Target, a cupin domain-containing protein from Nitrososphaerota: MGVKVWRWGSKEWKDVDEGIRRKVVATVEGCMIAVYEIKKGAKVPMHNHPEMQMGVIIEGKGMFRTGGGDVTLVKGDSYSLDSGEYHEFEALEDCIVVDLFIPAREDFKKEVKEPDLII

Starting nanobody, numbered sequentially along the chain: QVQLVESGGGLVQAGGSLRLSCAASGRDPDFISMGWFRQAPGKERDIVAAILLVDDKTYYADSVKGRFTISRDNAKNTVYLQMNSLKPEDTAVYYCNAQRRDSDTVAGLFSWGQGTQVTVSS

All structures and changes in binding described here are predictions, not measurements.

## Round 1: positions 57 and 59

The Lys57→Arg/Tyr59→Lys variant is predicted to bind worse than the starting nanobody, which remains the parent sequence, the best design so far. In CDR2, Arg57 adds a hydrogen bond to the target's Ser83. Lys59 forms a salt bridge with the target's Glu85 but gives up tyrosine's hydrogen bond to the Gly67 backbone and its contact with Tyr86. Exposed polar contacts may poorly repay a lost ring.

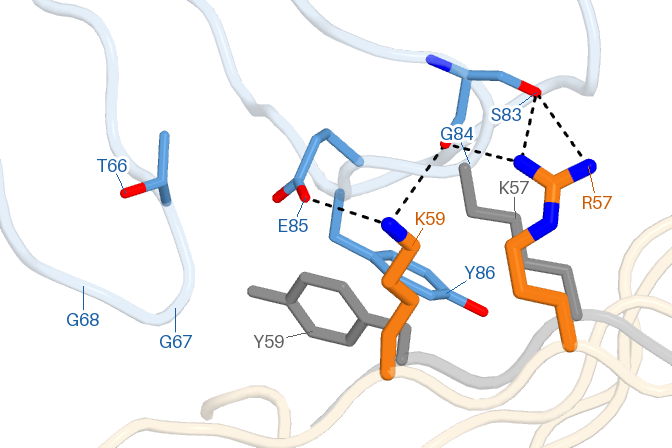
Tyr59→Lys and Lys57→Arg near target Gly67, Ser83, Glu85 and Tyr86, with old side chains gray, new ones orange and target residues blue. These views use one predicted model apiece and draw its polar contacts as dashes; the text counts only contacts that most of the models share.

## Round 2: positions 52 and 102

For Leu52→Glu/Asp102→Val, the predicted effect on binding is strongly unfavorable, and the parent sequence stays. Leu52 in CDR2 rests against the target's Pro50 and Gly84, whereas glutamate hydrogen-bonds to Asn48 and Tyr86. Val102 in CDR3 removes a like charge beside the target's Asp107, but any benefit is plausibly outweighed by putting a carboxylate where leucine made nonpolar contact.

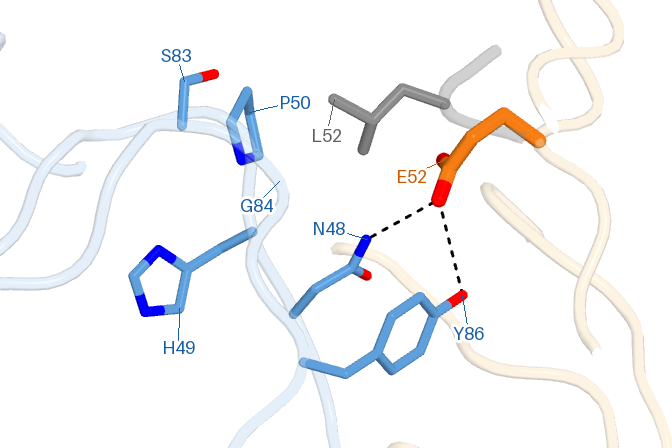
Leu52→Glu among target Asn48, Pro50, Gly84 and Tyr86.

## Round 3: positions 59, 99 and 106

Tyr59→Met/Gln99→Ser/Val106→Tyr raises predicted affinity and becomes the parent sequence. In CDR3, Tyr106 loses valine's backbone hydrogen bond to the target's Val16 but extends to Ile20 and Val44. Ser99 gives up glutamine's contacts with the target's His47 and the Asn48 backbone, and Met59 touches only the target's Gly84. Wider hydrophobic contact or relief of crowding could contribute, but the replacements cannot be judged separately.

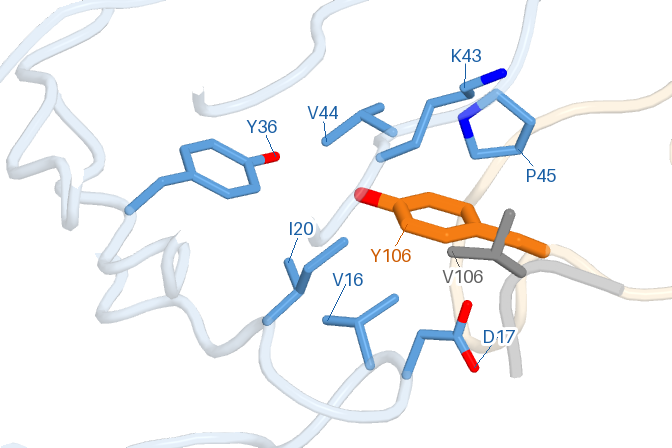
Val106→Tyr beside target Val16, Ile20, Val44 and Pro45.

## Round 4: positions 101, 106 and 110

The Arg101→Val/Tyr106→Asp/Phe110→Leu variant probably binds far worse, by prediction, and is dropped. All three sites are in CDR3. Val101 loses arginine's salt bridges to the target's Glu51 and Asp107, and Leu110 only grazes the target's Met46 and Tyr86, which phenylalanine contacted. Asp106 pairs with the target's Arg22 but leaves Ile20, Val44 and Pro45, so lost packing may add to lost charge pairing.

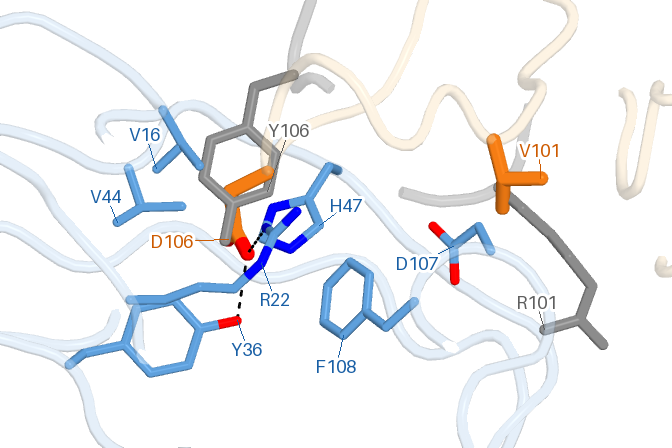
Tyr106→Asp and Arg101→Val near target Arg22, Tyr36 and Asp107, with the old binder laid onto the new pose.

## Round 5: positions 50, 59 and 105

The computed effect of Ala50→Gly/Met59→Tyr/Thr105→His on binding is favorable, making this the parent sequence. Tyr59 recovers its hydrogen bond to the target's Gly67 backbone and lies against Glu85 and Tyr86. Gly50 in CDR2 largely withdraws from that same Tyr86, while His105 in CDR3 reaches the target's Asp17. The restored ring is a plausible contributor, and glycine may leave it more room.

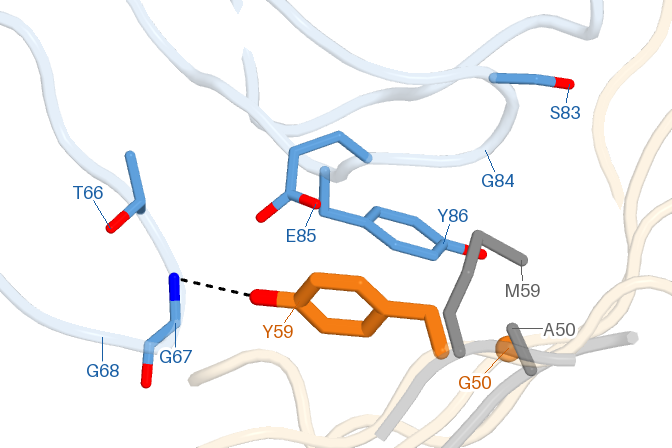
Met59→Tyr and Ala50→Gly near target Gly67, Glu85 and Tyr86.

## Round 6: positions 50, 52 and 57

Gly50→Ser/Leu52→Phe/Lys57→Asp severely compromises predicted affinity and is not kept. Ser50 hydrogen-bonds to the target's Tyr86, Phe52 adds Asn48 to leucine's target contacts, and Asp57 loses touch with the target's Ser83. Nearby, the binder's Ser33 loses its hydrogen bond to the target's Asn48, suggesting that the added bulk disturbs neighboring contacts.

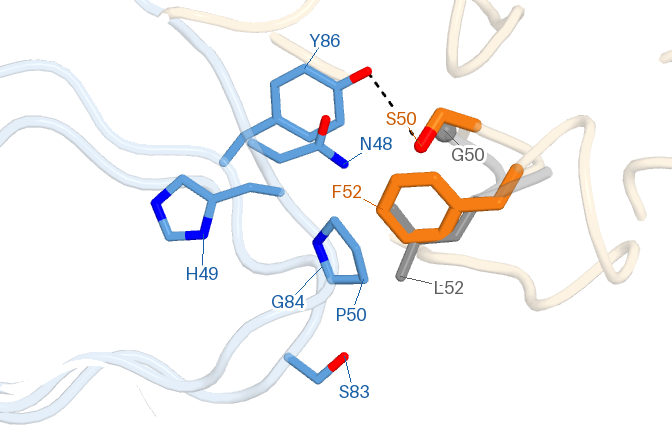
Leu52→Phe and Gly50→Ser near target Asn48, His49, Pro50 and Tyr86.

## Round 7: positions 33, 57 and 106

The Ser33→Tyr/Lys57→Arg/Tyr106→Asp variant is expected to bind much more weakly, so the parent sequence stands. In CDR1, Tyr33 replaces serine's hydrogen bonds to the target's Asn48 and Tyr86 with packing, while Arg57 hydrogen-bonds to the target's Ser83. Asp106 again pairs with the target's Arg22, abandoning Val16, Ile20 and Val44. Stripping water from a carboxylate in this greasy patch may cost more than the salt bridge returns.

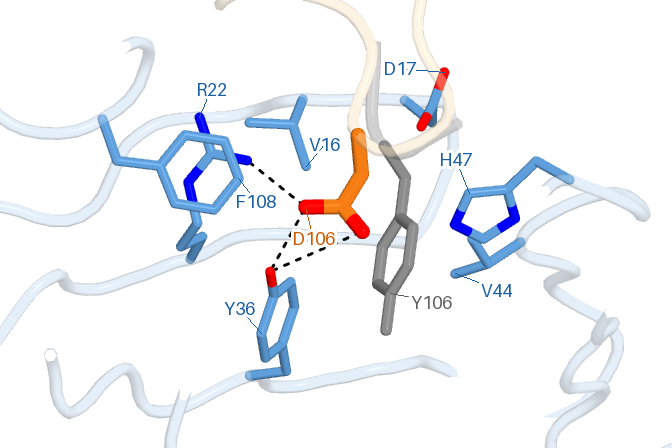
Tyr106→Asp among target Val16, Arg22, Tyr36 and Val44.

## Round 8: positions 52 and 104

Leu52→Pro/Asp104→Trp has a strongly unfavorable predicted effect on binding and is discarded. In the parent sequence, Leu52 contacts the target's His49, Pro50 and Gly84, and Asp104 in CDR3 forms a salt bridge with the target's Lys14. The variant cannot be placed reliably, so its contacts are unknown. Proline, which restricts the backbone, might distort CDR2.

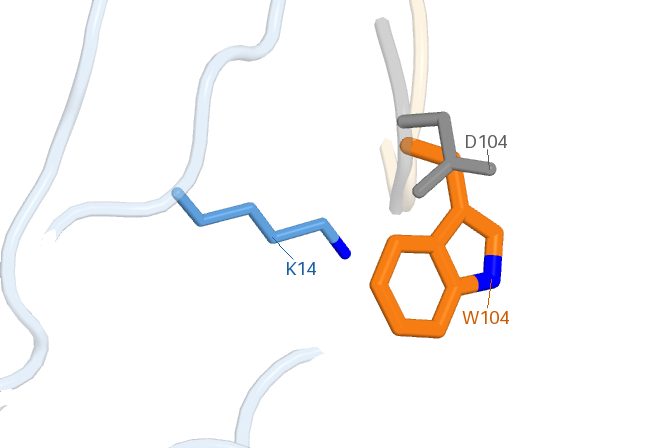
Asp104→Trp with target Lys14.

## Round 9: positions 33, 101 and 104

Ser33→Val/Arg101→Tyr/Asp104→Tyr sharply lowers predicted affinity, leaving the parent sequence in place. The replacements remove the hydroxyl that bonds to the target's Asn48 and Tyr86, along with the charges that pair with its Glu51, Asp107 and Lys14. No trustworthy model of the complex emerges to show which loss matters.

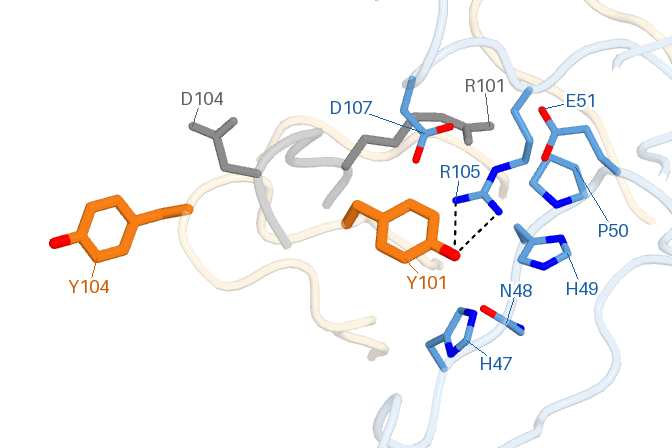
Arg101→Tyr and Asp104→Tyr, with target residues including Glu51, Arg105 and Asp107.

## Round 10: positions 101 and 107

The Arg101→Trp/Ala107→Thr variant is modelled as a weaker binder and is set aside. Trp101 lies against the target's Glu106 and Asp107 without arginine's salt bridges. In CDR3, the binder's Ala107 fits against the target's Pro45 and His47, but threonine loses both and only brushes Asp17. Either change could account for the decline.

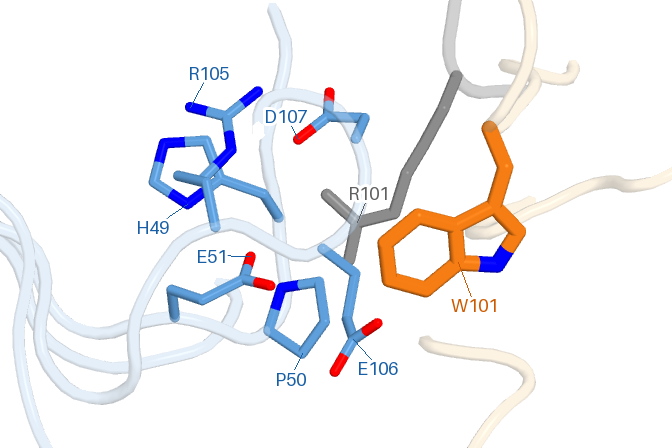
Arg101→Trp near target Glu51, Glu106 and Asp107.

## Round 11: positions 104, 106 and 110

For Asp104→Ile/Tyr106→Arg/Phe110→His, the predicted effect on binding is about neutral, and the parent sequence is retained. Ile104 loses the salt bridge to the target's Lys14, and Arg106 leaves the hydrophobic patch, touching only the target's Asp17. His110 trades packing against the target's Pro45 and His47 for a hydrogen bond to the Met46 backbone. New interactions, including a salt bridge from the binder's Asp102 to the target's Arg105, may compensate.

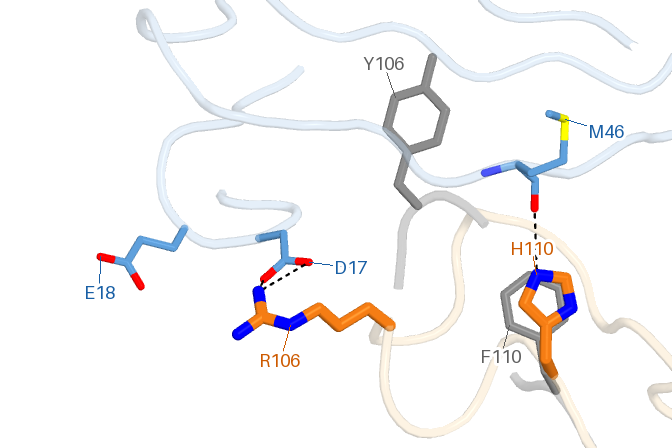
Tyr106→Arg and Phe110→His near target Asp17, Glu18 and Met46, with the old binder laid onto the new pose.

## Round 12: positions 105 and 106

His105→Lys/Tyr106→Val boosts predicted affinity and is carried forward as the parent sequence. Val106 keeps the backbone hydrogen bond to the target's Val16 and still reaches Ile20, Tyr36 and Val44, so a large ring seems unnecessary. Lys105 gives up histidine's contact with the target's Asp17, and the binder's Ser103 now meets the target's Phe108. The smaller residue may let CDR3 settle better, though lysine could also contribute.

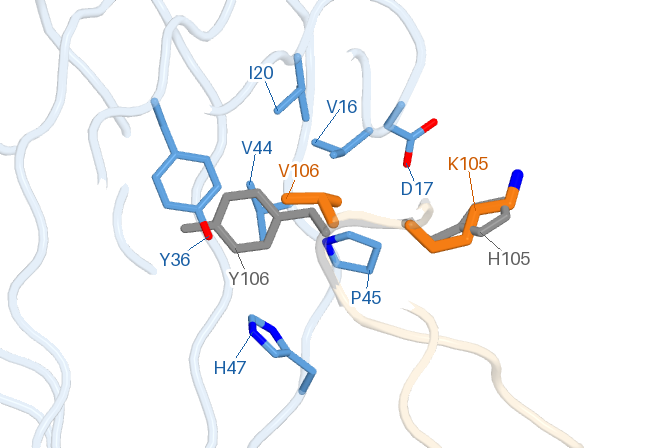
Tyr106→Val and His105→Lys near target Val16, Asp17, Ile20, Tyr36 and Val44.

## Round 13: positions 106 and 107

The Val106→Ile/Ala107→Leu variant is predicted to bind less well and is not adopted. Ile106 keeps most of valine's contacts but loses the target's Asp17, while Leu107 meets the same target Pro45 and His47 as alanine. The binder's Ser103 and Phe110 also lose contacts, suggesting that the extra volume nudges the loop out of position.

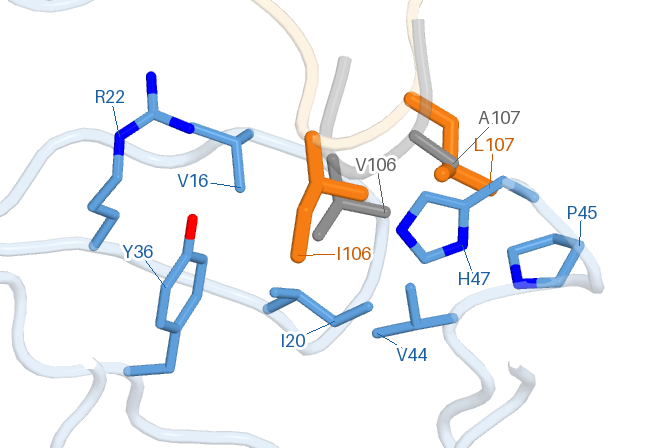
Val106→Ile and Ala107→Leu near target Val16, Ile20, Pro45 and His47.

## Round 14: positions 52, 104 and 107

The computed effect of Leu52→Trp/Asp104→Gln/Ala107→Ser on binding is strongly unfavorable, so the parent sequence is unchanged. The replacements enlarge the side chain facing the target's Pro50, neutralize the partner of its Lys14, and add a hydroxyl by its Pro45. The binding geometry is too uncertain for contacts to explain the result.

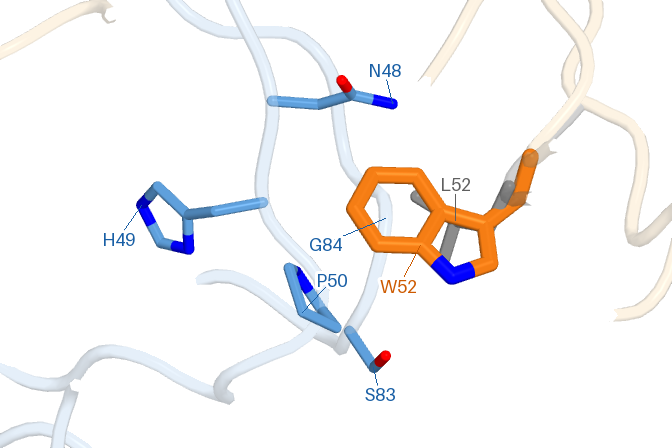
Leu52→Trp with target Asn48, His49, Pro50 and Gly84.

## Round 15: positions 52 and 105

Leu52→Trp/Lys105→Arg greatly weakens predicted affinity and is dropped. Arg105, like lysine, merely skims the target's Val16. Trp52 gains the target's Asn48 but loses Gly84, and the binder's Ile32, Ser33 and Val54 all lose contacts with the target's Asn48–Pro50 stretch. Tryptophan is the likelier cause, apparently too large for leucine's place.

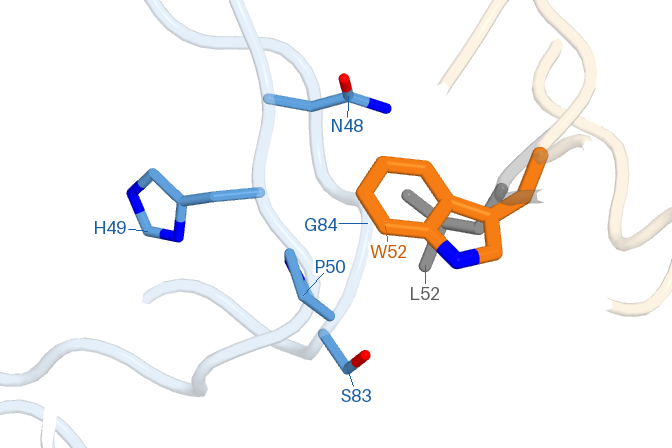
Leu52→Trp beside target Asn48, His49, Pro50 and Gly84.

## Round 16: positions 59 and 107

The Tyr59→Met/Ala107→Leu variant is expected to bind far worse and is rejected. Met59 touches the target's Gly84, Glu85 and Tyr86 but cannot make tyrosine's hydrogen bond to Gly67. Leu107 adds the target's Val44, while the binder's Val106 loses the target's Tyr36. Methionine was part of the predicted gain in round 3, so its cost may depend on context or be compounded by leucine.

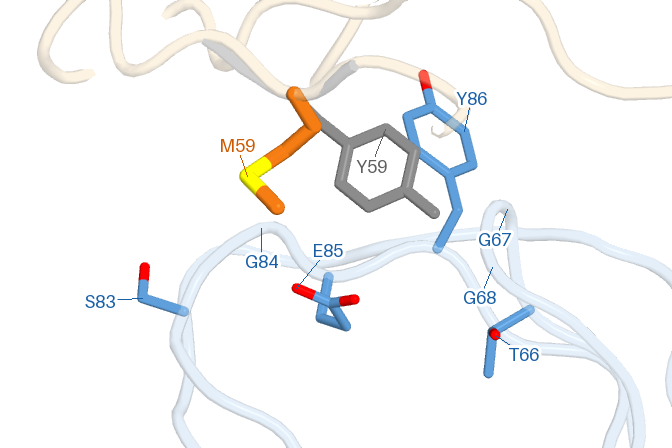
Tyr59→Met near target Gly67, Gly84, Glu85 and Tyr86.

## Round 17: positions 35, 103 and 105

Gly35→Ile/Ser103→Tyr/Lys105→Tyr is strongly unfavorable for predicted binding, and the parent sequence stays. Gly35 in CDR1 sits just within reach of the target's Tyr86, and Ser103 in CDR3 hydrogen-bonds to the target's Lys14 and Arg22; Lys105 makes little contact. Larger side chains may crowd these sites, but there is no dependable model of the complex to confirm it.

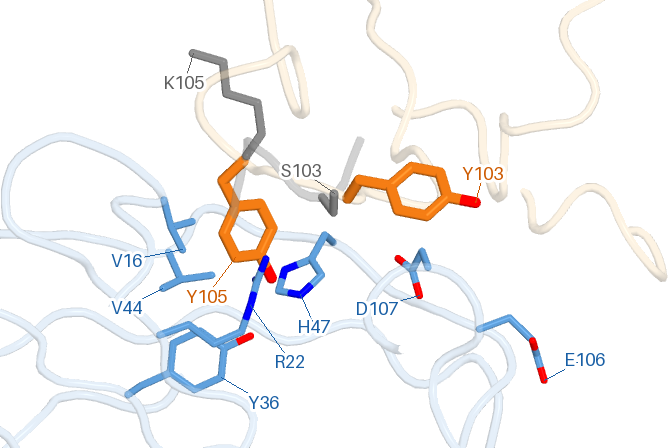
Ser103→Tyr and Lys105→Tyr, with target residues including Val16, Arg22 and Tyr36.

## Round 18: positions 54 and 101

Val54→Gly/Arg101→Tyr leaves predicted affinity about the same and does not displace the parent sequence. Gly54 in CDR2 loses valine's contact with the target's Pro50. Tyr101 reaches that proline, lies along the target's Arg105 and Asp107, and hydrogen-bonds to Glu51. Packing and a hydroxyl can apparently substitute for arginine's salt bridges here.

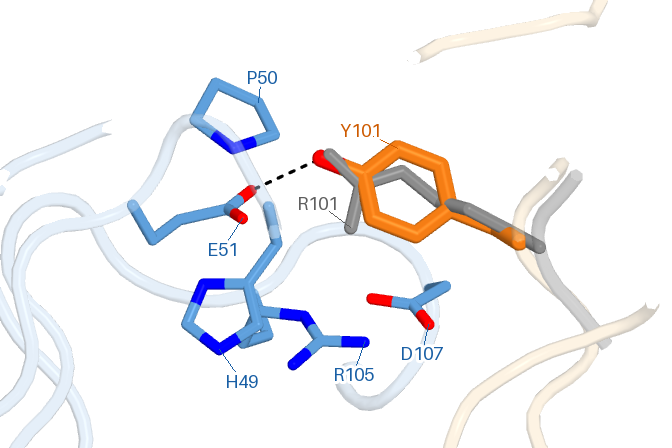
Arg101→Tyr among target Pro50, Glu51, Arg105 and Asp107.

## What the predictions favor

The best design overall comes from round 12: QVQLVESGGGLVQAGGSLRLSCAASGRDPDFISMGWFRQAPGKERDIVAGILLVDDKTYYADSVKGRFTISRDNAKNTVYLQMNSLKPEDTAVYYCNASRRDSDKVAGLFSWGQGTQVTVSS

It differs from the start by Ala50→Gly/Gln99→Ser/Thr105→Lys and is predicted to bind far better, with a confidently modelled interface. None of these residues makes substantial target contact, so they may act indirectly, and none was tested alone.

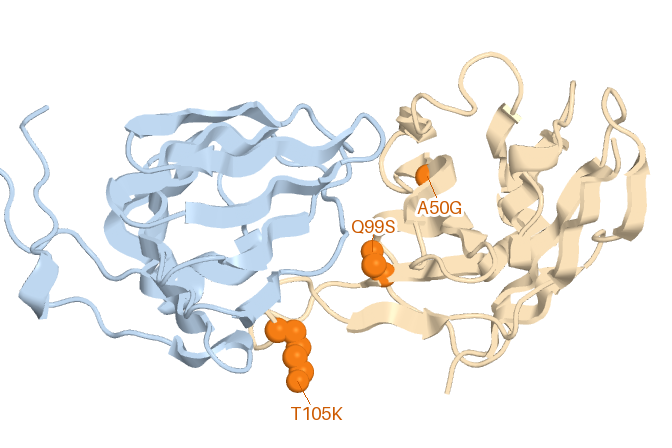
The final complex, with the target pale blue, the binder pale orange and side chains that differ from the start as orange spheres.

Around the target's Asn48–Pro50 and Gly84–Tyr86, the predictions favor a small hydrogen-bonding serine at binder position 33, leucine at 52, and tyrosine at 59, whose hydroxyl can reach the target's Gly67 backbone. The binder's framework residues Phe37 and Ile47 cover the target's Met46 and Tyr86, and its Asp62 bonds to Gly67 backbone to backbone, though these were never varied.

In CDR3, the predictions favor compact residues: serine at 103, valine at 106 against the target's Val16, Ile20, Tyr36 and Val44, and alanine at 107, which joins the binder's Phe110 against the target's Pro45 and His47. Position 101 suits a long side chain that can bond to the target's Glu51, either arginine or, alongside Gly54, tyrosine. Designs without the salt bridge from 104 to the target's Lys14, or the hydrophobic contact at 106, can hold level when other contacts form.

Although the replacements were always tested in combination, the predictions argue against changing Leu52, placing aspartate at 106, or enlarging 33, 103 or 107. A new salt bridge or extra bulk appears to be a poor trade when it disturbs an existing close fit.